A phenylalanine on one of the target's helices, beside the open edge of a β-sheet, lay at the centre of this site. The target was an N-acetyltransferase domain-containing protein from [Eubacterium] siraeum, and the binder was an 80-residue miniprotein. All structures and binding effects described here were predicted by computation, not measured in a laboratory.

Target sequence: MAEPVTARQNAIYDCTHIYLDAFDKKGPIGDLHSEAVAEYLERFTKTENCFMYTLIEKDVIVGFLTACEIPGILSRNIKIDTVAIAPEYQNKGYGTVMMNKFFNLFENAVFS

Starting binder sequence: MSEEEKLIVKIASEYFKDGGKPQRIVTMTISYLDDDGNPIELLDITITAYDEEEAKEALKVLEEYGPKLVKKYAEELEKQ

Predicted structure:
Amino acid sequence: MAEPVTARQNAIYDCTHIYLDAFDKKGPIGDLHSEAVAEYLERFTKTENCFMYTLIEKDVIVGFLTACEIPGILSRNIKIDTVAIAPEYQNKGYGTVMMNKFFNLFENAVFS
Amino acid sequence: MSEEEKLIVKIASEYFKDGGKPQRIVTMTISYLDDDGNPIELLDITITAYDEEEAKEALKVLEEYGPKLVKKYAEELEKQ
């Protein structure tokens, strides 16, 4: 069963590959370099209130999600910046699984 | 007049072309109606999708979780 986990450092290289493959260098940043993507992902693991979750299926990272919480005066503001699924796993429901598990973790963190 | 009846969920999807890169922004907000009928935002979730299929998945997830979150917010408001 695929489970979202907080990313380890070595996962950044795998997720960089997934990012580049999923967006085929046509993503929101245009022509992408692996180093720039890795730095982007690493900042989510090092920035307060930001995080990167990986979805792992039988020891393979199939996708990842990056998100931050931005404080509001009376509200909680959650920005999910990237949801990426490796091309070989796309159209199999893994994106939905990952987002569902993320919202379940969010619900438990907010209402526990 | 339950607390749940005072909560409003809005789910929307919007297309943007920023700097030549198309994006779809999928949002859900949950707001509470105060005694004067003014909405007070409690939760804002924003998901950036890079194609139509990703946007459809995000909408589906938010549509499933919206009612659940409203129920949780209603329960928390009743505890206060």
């Amino acid at each position: 069963m695929a489970e979202p986990v907080t990313a380890r450092q070595n996962a950044i290289y795998d997720c960089t590959h997934i990012y580049l493959d999923a967006f085929d260098k046509k993503g929101p940043i245009g022509d992408l370099h692996s180093e720039a993507v890795a730095e982007y992902l690493e900042r989510f693991t090092k920035t307060e209130n930001c995080f990167m979750y990986t979805l792992i299926e039988k020891d393979v990272i199939v996708g990842f999600l990056t998100a931050c919480e931005i404080p509001g005066i009376l509200s909680r503001n959650i920005k999910i910046d990237t949801v990426a699924i490796a091309p070989e796993y796309q159209n199999k429901g893994y994106g939905t699984v990952m987002m569902n598990k993320f919202f379940n973790l969010f619900e438990n963190a907010v209402f526990s | 007049m339950s607390e749940e009846e005072k909560l409003i969920v809005k789910i929307a999807s919007e297309y943007f072309k920023d700097g030549g890169k198309p994006q779809r922004i999928v949002t859900m907000t949950i707001s509470y109606l105060d005694d004067d009928g003014n909405p007070i935002e409690l939760l804002d979730i924003t998901i950036t999708a890079y194609d139509e299929e990703e946007a459809k998945e995000a909408l589906k997830v938010l549509e499933e979780y919206g009612p659940k979150l409203v129920k949780k917010y209603a329960e928390e408001l009743e505890k206060q």

That phenylalanine was the target's Phe103, contacted by the binder's Ile45, Ile47, Val61, Leu62 and Tyr65. The binder's third strand extended the target's sheet, with residues 42, 44, 46 and 48 forming backbone hydrogen bonds along the target's Arg76, Ile78 and Ile80. The binder's first helix ran along the target's helical surface from Thr96 to Phe111. Each mutant was compared with the baseline, the best design up to that point, beginning with the starting sequence. All edits were in the binder.

The first mutant, Tyr50→Arg with Lys72→Arg, was predicted to weaken binding. In a binder loop, Tyr50 had rested against the target's Phe23 and hydrogen-bonded to the backbone of Asp81; arginine kept only the Phe23 contact. On the helix, Arg72 stayed against the target's Glu107 and Phe111 and added a salt bridge to Glu107, while binder Ala58 lost contact with target Met99. The losses may have outweighed the salt bridge, and the baseline stood.

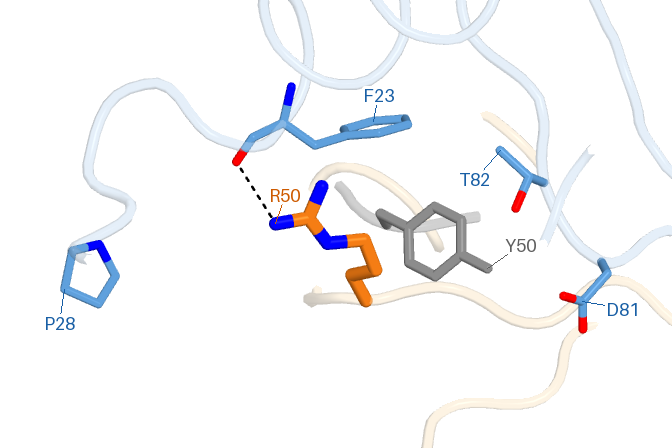
Tyr50→Arg near the target's Phe23 and Asp81, with the old side chain in gray, the new one in orange and target residues in blue. In every panel, a dashed line is a polar contact in that particular model; only those that persist from model to model count as bonds in the text.

Glu53→Arg with Tyr65→Phe gave a better predicted binder, which became the baseline. On the binder helix, Glu53 had only grazed the target's Asn91, whereas the longer arginine hydrogen-bonded to it. Removing the hydroxyl at position 65 cost a hydrogen bond to the backbone of target Asn100, but the ring stayed on Phe103 and now met Asn104. Either the new polar contact or a better-seated ring could have supplied the gain.

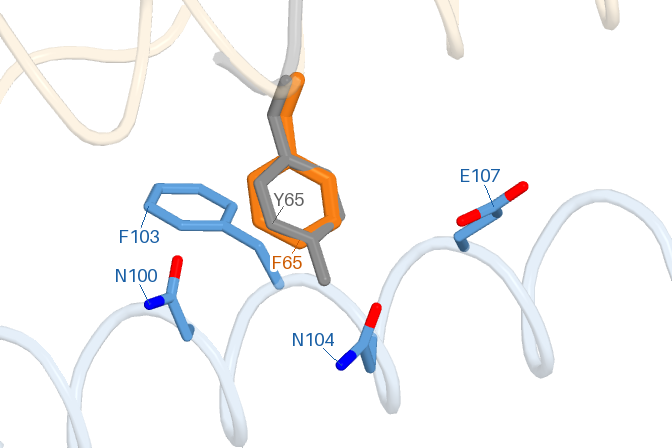
Tyr65→Phe beside the target's Asn100, Phe103 and Asn104.

Leu43→Gln with Tyr50→Lys was predicted to be very harmful. Leu43, on the pairing strand, had lain against the target's Arg76 and Phe106. Glutamine still touched Phe106 and hydrogen-bonded to the Arg76 backbone, and Lys50 stayed on Phe23. However, binder Ile45 parted from target Ile78, and Ala58 from Met99. A polar amide probably suited this greasy spot poorly, though the lysine may have contributed.

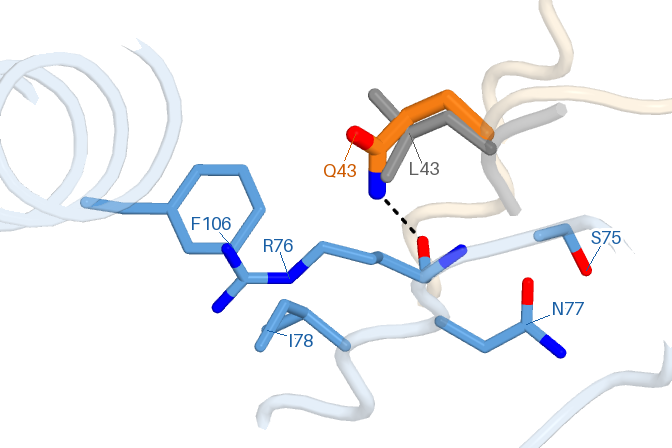
Leu43→Gln among the target's Arg76, Ile78 and Phe106.

Predicted binding weakened sharply with Leu43→Val and Ile47→Ala. No reliable bound arrangement emerged, so there were no new contacts to inspect. Both edits shortened hydrophobic side chains on the strand: Leu43 had reached the target's Arg76 and Phe106, and Ile47 its Ile80 and Phe103. The smaller pair probably left too much empty space between the proteins.

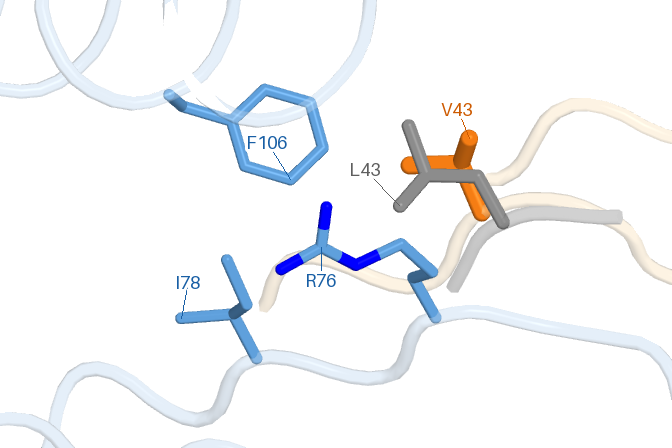
Leu43→Val near the target's Arg76 and Phe106.

Glu41→Val with Asp44→Ser was predicted to be harmless but brought no gain, so it was not kept. Strand position 41 only brushed the target's Leu74 and Ser75 with either side chain. Ser44 hydrogen-bonded to target Asn77, where aspartate had simply rested, and preserved the backbone bonds to Arg76 and Ile78. Strand pairing uses main-chain atoms, which may explain the tolerance.

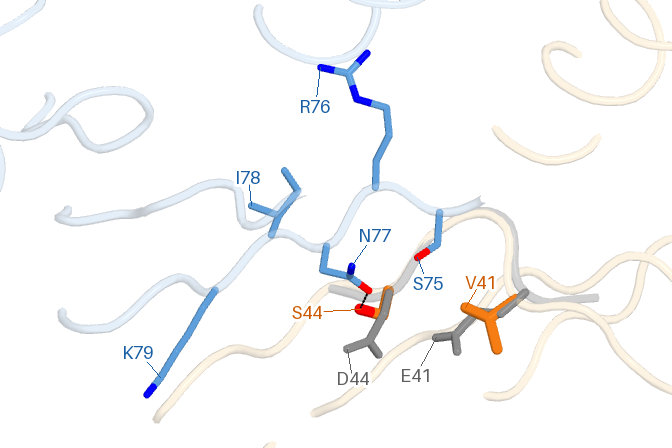
Asp44→Ser and Glu41→Val along the target's Ser75, Arg76, Asn77 and Ile78.

The mutant carrying Leu43→Glu and Thr48→Asn was a far poorer predicted binder and could not be placed on the target with confidence. Glutamate put a charge where leucine had covered the target's Phe106. Thr48 had paired with the backbone of target Ile80, and asparagine favors strands less than β-branched threonine does. Either change could have undermined the interface.

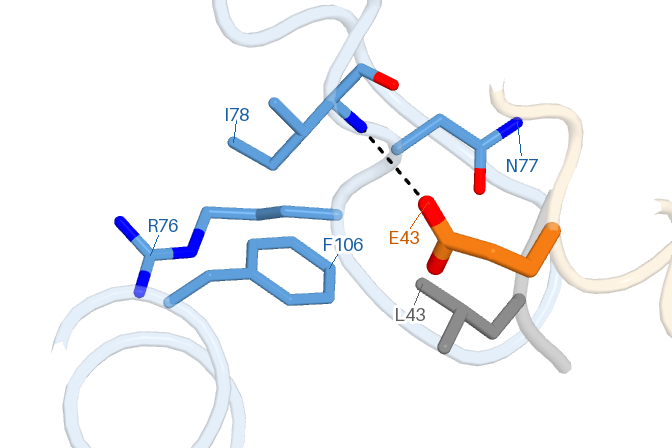
Leu43→Glu beside the target's Arg76 and Phe106.

Glu54→Asp with Leu62→Ile, both on the helix, was predicted to weaken binding. Position 54 remained at the margin of the target's Phe23 and Val83. Ile62 touched target Phe103 as leucine had, but binder Ile47 lost its contact with that ring. Moving the side-chain branch closer to the helix backbone may have disturbed this hydrophobic cluster, although neither edit was tested alone.

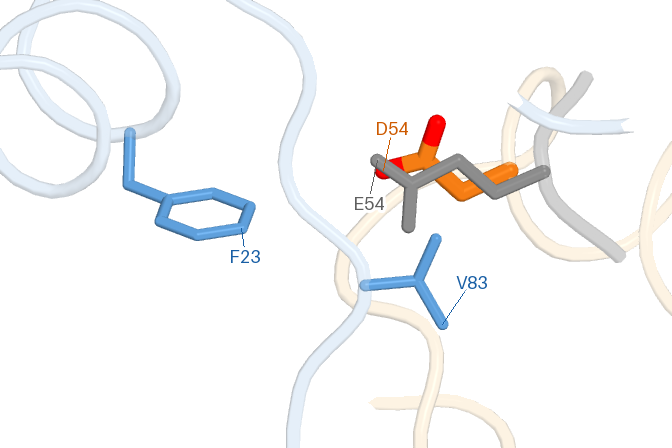
Glu54→Asp near the target's Phe23 and Val83.

On its own, Leu69→Met was predicted to strengthen binding, and it was carried forward. From the binder helix, leucine had contacted the target's Glu107; methionine reached both Glu107 and Phe111. Binder Lys68 also settled against Glu107, while Ile45 lost contact with target Ile78. The longer, flexible side chain seemed to fit this end of the target helix better.

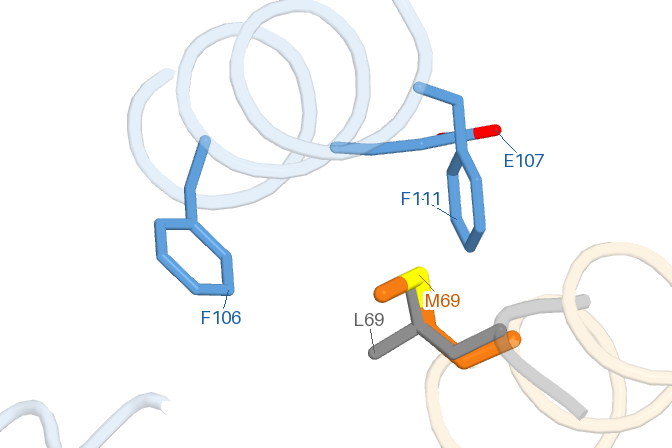
Leu69→Met next to the target's Glu107 and Phe111.

Lys21→His with Val61→Leu was predicted to weaken binding greatly. On the binder's second strand, Lys21 had hardly reached the target's Tyr19, whereas histidine lay against Pro28 and hydrogen-bonded to its backbone. The helix fared differently. Val61 had nestled among the target's Thr96, Met99, Asn100 and Phe103, but leucine touched only Met99. Binder Glu41, Ile47 and Ala58 also lost contacts, suggesting that the larger residue had pushed the surfaces apart.

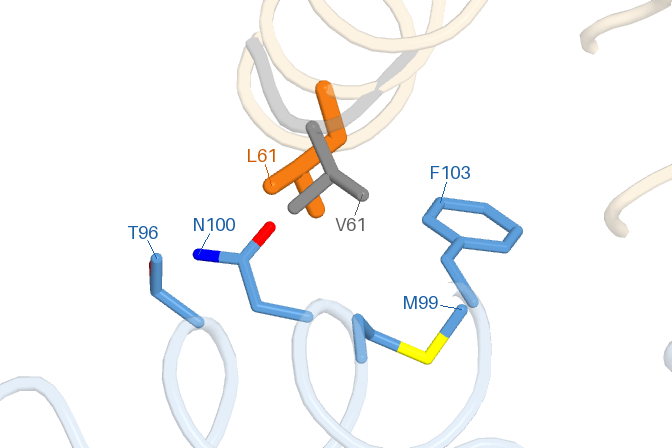
Val61→Leu among the target's Thr96, Met99, Asn100 and Phe103.

The single edit Glu76→Ala left predicted binding about the same and was not adopted. Near the end of the binder helix, alanine touched the target's Phe111 just as glutamate had. The carboxylate apparently added little there.

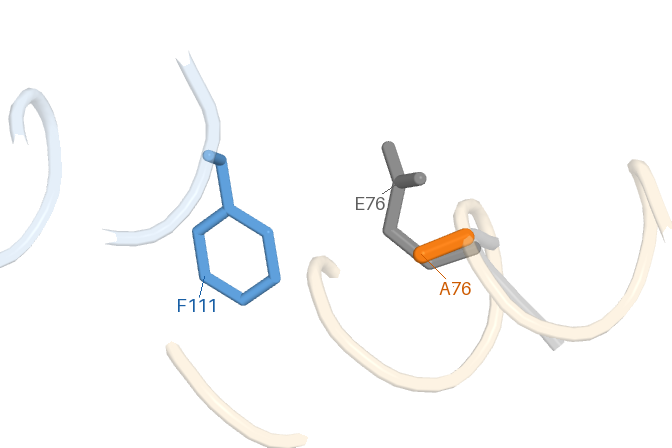
Glu76→Ala beside the target's Phe111.

Glu54→Met with Lys72→Arg was predicted to be helpful, and the pair entered the baseline. Glu54 had by now been resting on the target's Phe23; methionine instead met Val83, a natural partner for a nonpolar chain. Nearby, binder Glu57 gained hydrogen bonds to the side chain and backbone of target Thr96. Arg72 kept the Phe111 contact and the Glu107 salt bridge, which lysine already made in this baseline. The new contacts pointed toward position 54 as the source of the gain, without isolating it.

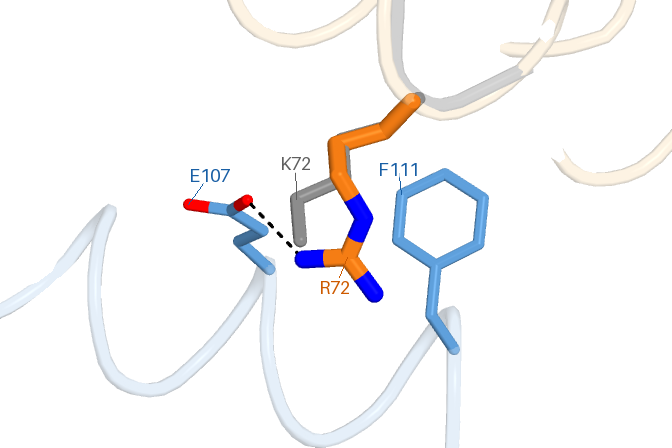
Lys72→Arg with the target's Glu107 and Phe111.

Glu57→Gln with Glu76→Ala was predicted to be harmless, and the baseline was unchanged. Glu57 had hydrogen-bonded to the target's Gly95 and Thr96, at the start of a helix, where exposed backbone NH groups commonly welcome a carboxylate. Glutamine merely skimmed them. Ala76 still touched target Phe111, and binder Arg72 packed against Glu107. The contacts did not clearly explain why losing those hydrogen bonds cost so little.

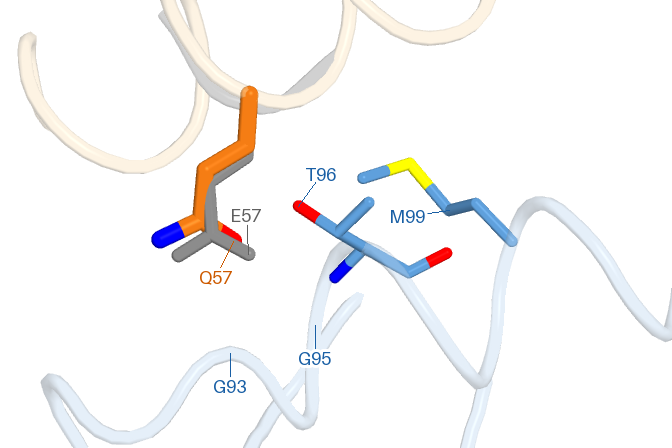
Glu57→Gln near the target's Gly95, Thr96 and Met99.

Predicted binding also held steady with Tyr50→Met and Ala58→Ile, which were set aside. In the loop, tyrosine had contacted the target's Phe23 and Val83, while methionine contacted Ala22, Phe23 and Ala84. On the helix, Ile58 made less contact with target Met99 than alanine had, despite its size. Binder Thr46 and Ile47 also slipped from target Lys79 and Phe103, respectively, so gains and losses may have cancelled.

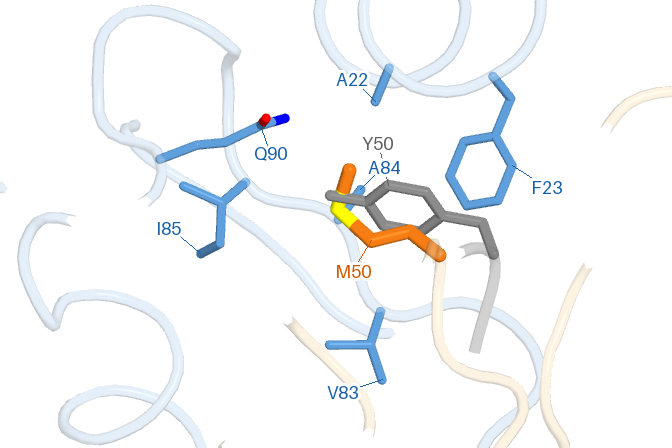
Tyr50→Met among the target's Ala22, Phe23, Val83 and Ala84.

Leu43→Met with Tyr50→Arg produced a better predicted binder and became the baseline. Met43 gave up the target's Arg76 but kept Phe106 and reached Val110, extending the nonpolar contact. Arg50 stayed on target Phe23 and hydrogen-bonded to Tyr19. The gain came even though binder Lys68 stopped packing against Glu107 and Met69 against Phe111. Arg50, like Arg72, had appeared in the unfavorable first mutant, a reminder that a pair's outcome could not be assigned to each member.

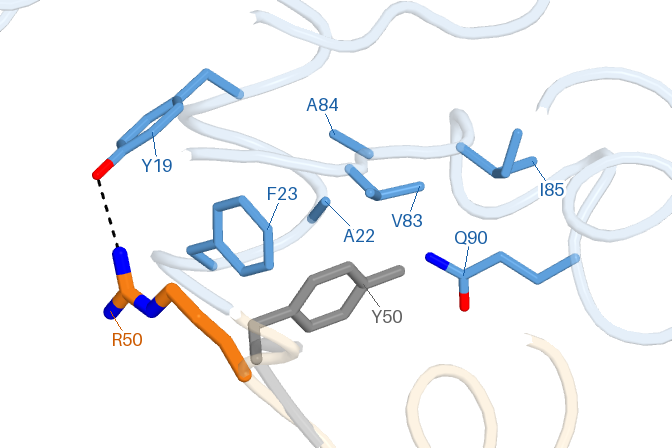
Tyr50→Arg near the target's Tyr19 and Phe23.

Ile45→Lys alone was predicted to be severely harmful, leaving no dependable model of the complex. From the middle of the binder strand, isoleucine had packed against the target's Phe103 and Phe106. Lysine would have brought a charge into that hydrophobic pocket, and the cost of stripping away its water was the likely problem.

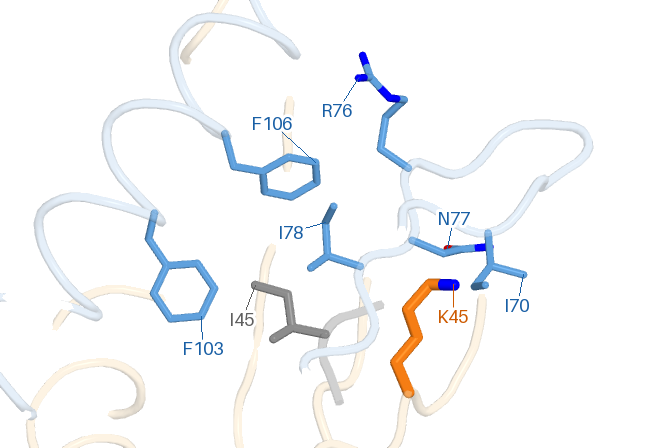
Ile45→Lys, laid onto the baseline's pose, near the target's Ile78, Phe103 and Phe106.

Asp44→Ser with Arg50→Asn made no appreciable difference to predicted binding and was not retained. Ser44 again preserved the strand pairing and hydrogen-bonded to the target's Asn77. Asn50 kept the contact with target Phe23 but lost the bond to Tyr19. That bond therefore seemed dispensable, unless serine had compensated for it.

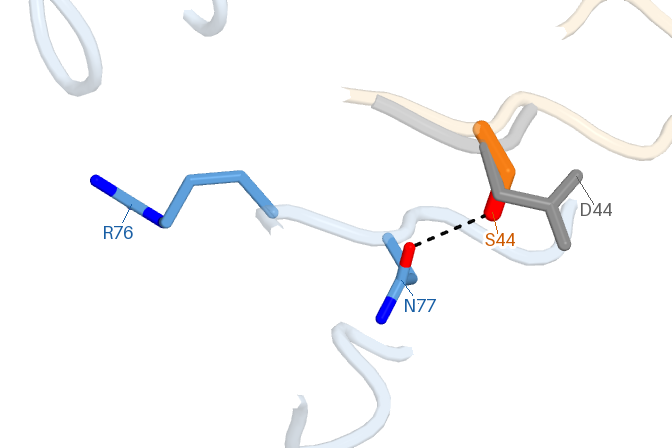
Asp44→Ser beside the target's Arg76 and Asn77.

The best design overall carried Leu43→Met, Tyr50→Arg, Glu53→Arg, Glu54→Met, Tyr65→Phe, Leu69→Met and Lys72→Arg. It was a far better predicted binder than the starting design, and its interface was modelled with confidence.

Final binder sequence: MSEEEKLIVKIASEYFKDGGKPQRIVTMTISYLDDDGNPIELMDITITARDERMAKEALKVLEEFGPKMVKRYAEELEKQ

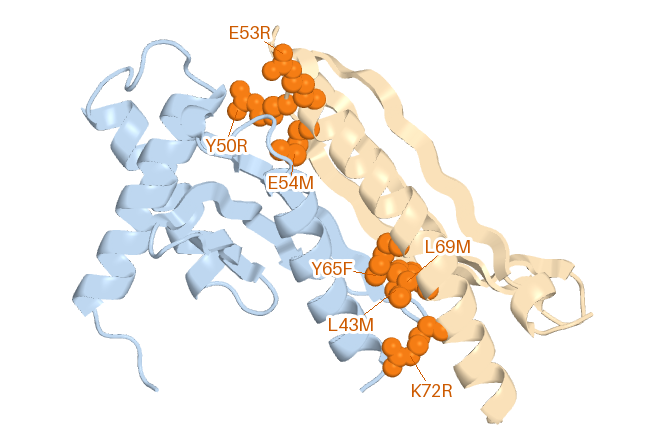
The final complex, with the target in pale blue, the binder in pale orange and side chains that differ from the start as orange spheres.

The predictions favored a binder strand paired with the target's Arg76, Ile78 and Ile80, backed by hydrophobic side chains covering Phe103 and Phe106. In the binder, that meant isoleucine at 45 and 47 and leucine or methionine at 43, with compact valine at 61, leucine at 62 and an aromatic ring at 65. Methionine at 69 was the only edit shown to help by itself. Methionine at 54 near target Val83, and arginines at 53 and 72 facing target Asn91 and Glu107, were favored as members of pairs. Binder positions 41, 44, 57 and 76 tolerated the substitutions tried, and position 50 touched target Phe23 with every side chain tested.

The clearest thing to avoid was a positive charge at binder position 45. Paired edits also argued against polar or charged residues at 43, shrinking 43 and 47 together, and enlarging 61. Above all, the predictions favored a closely fitted nonpolar core, with charged side chains kept to its rim.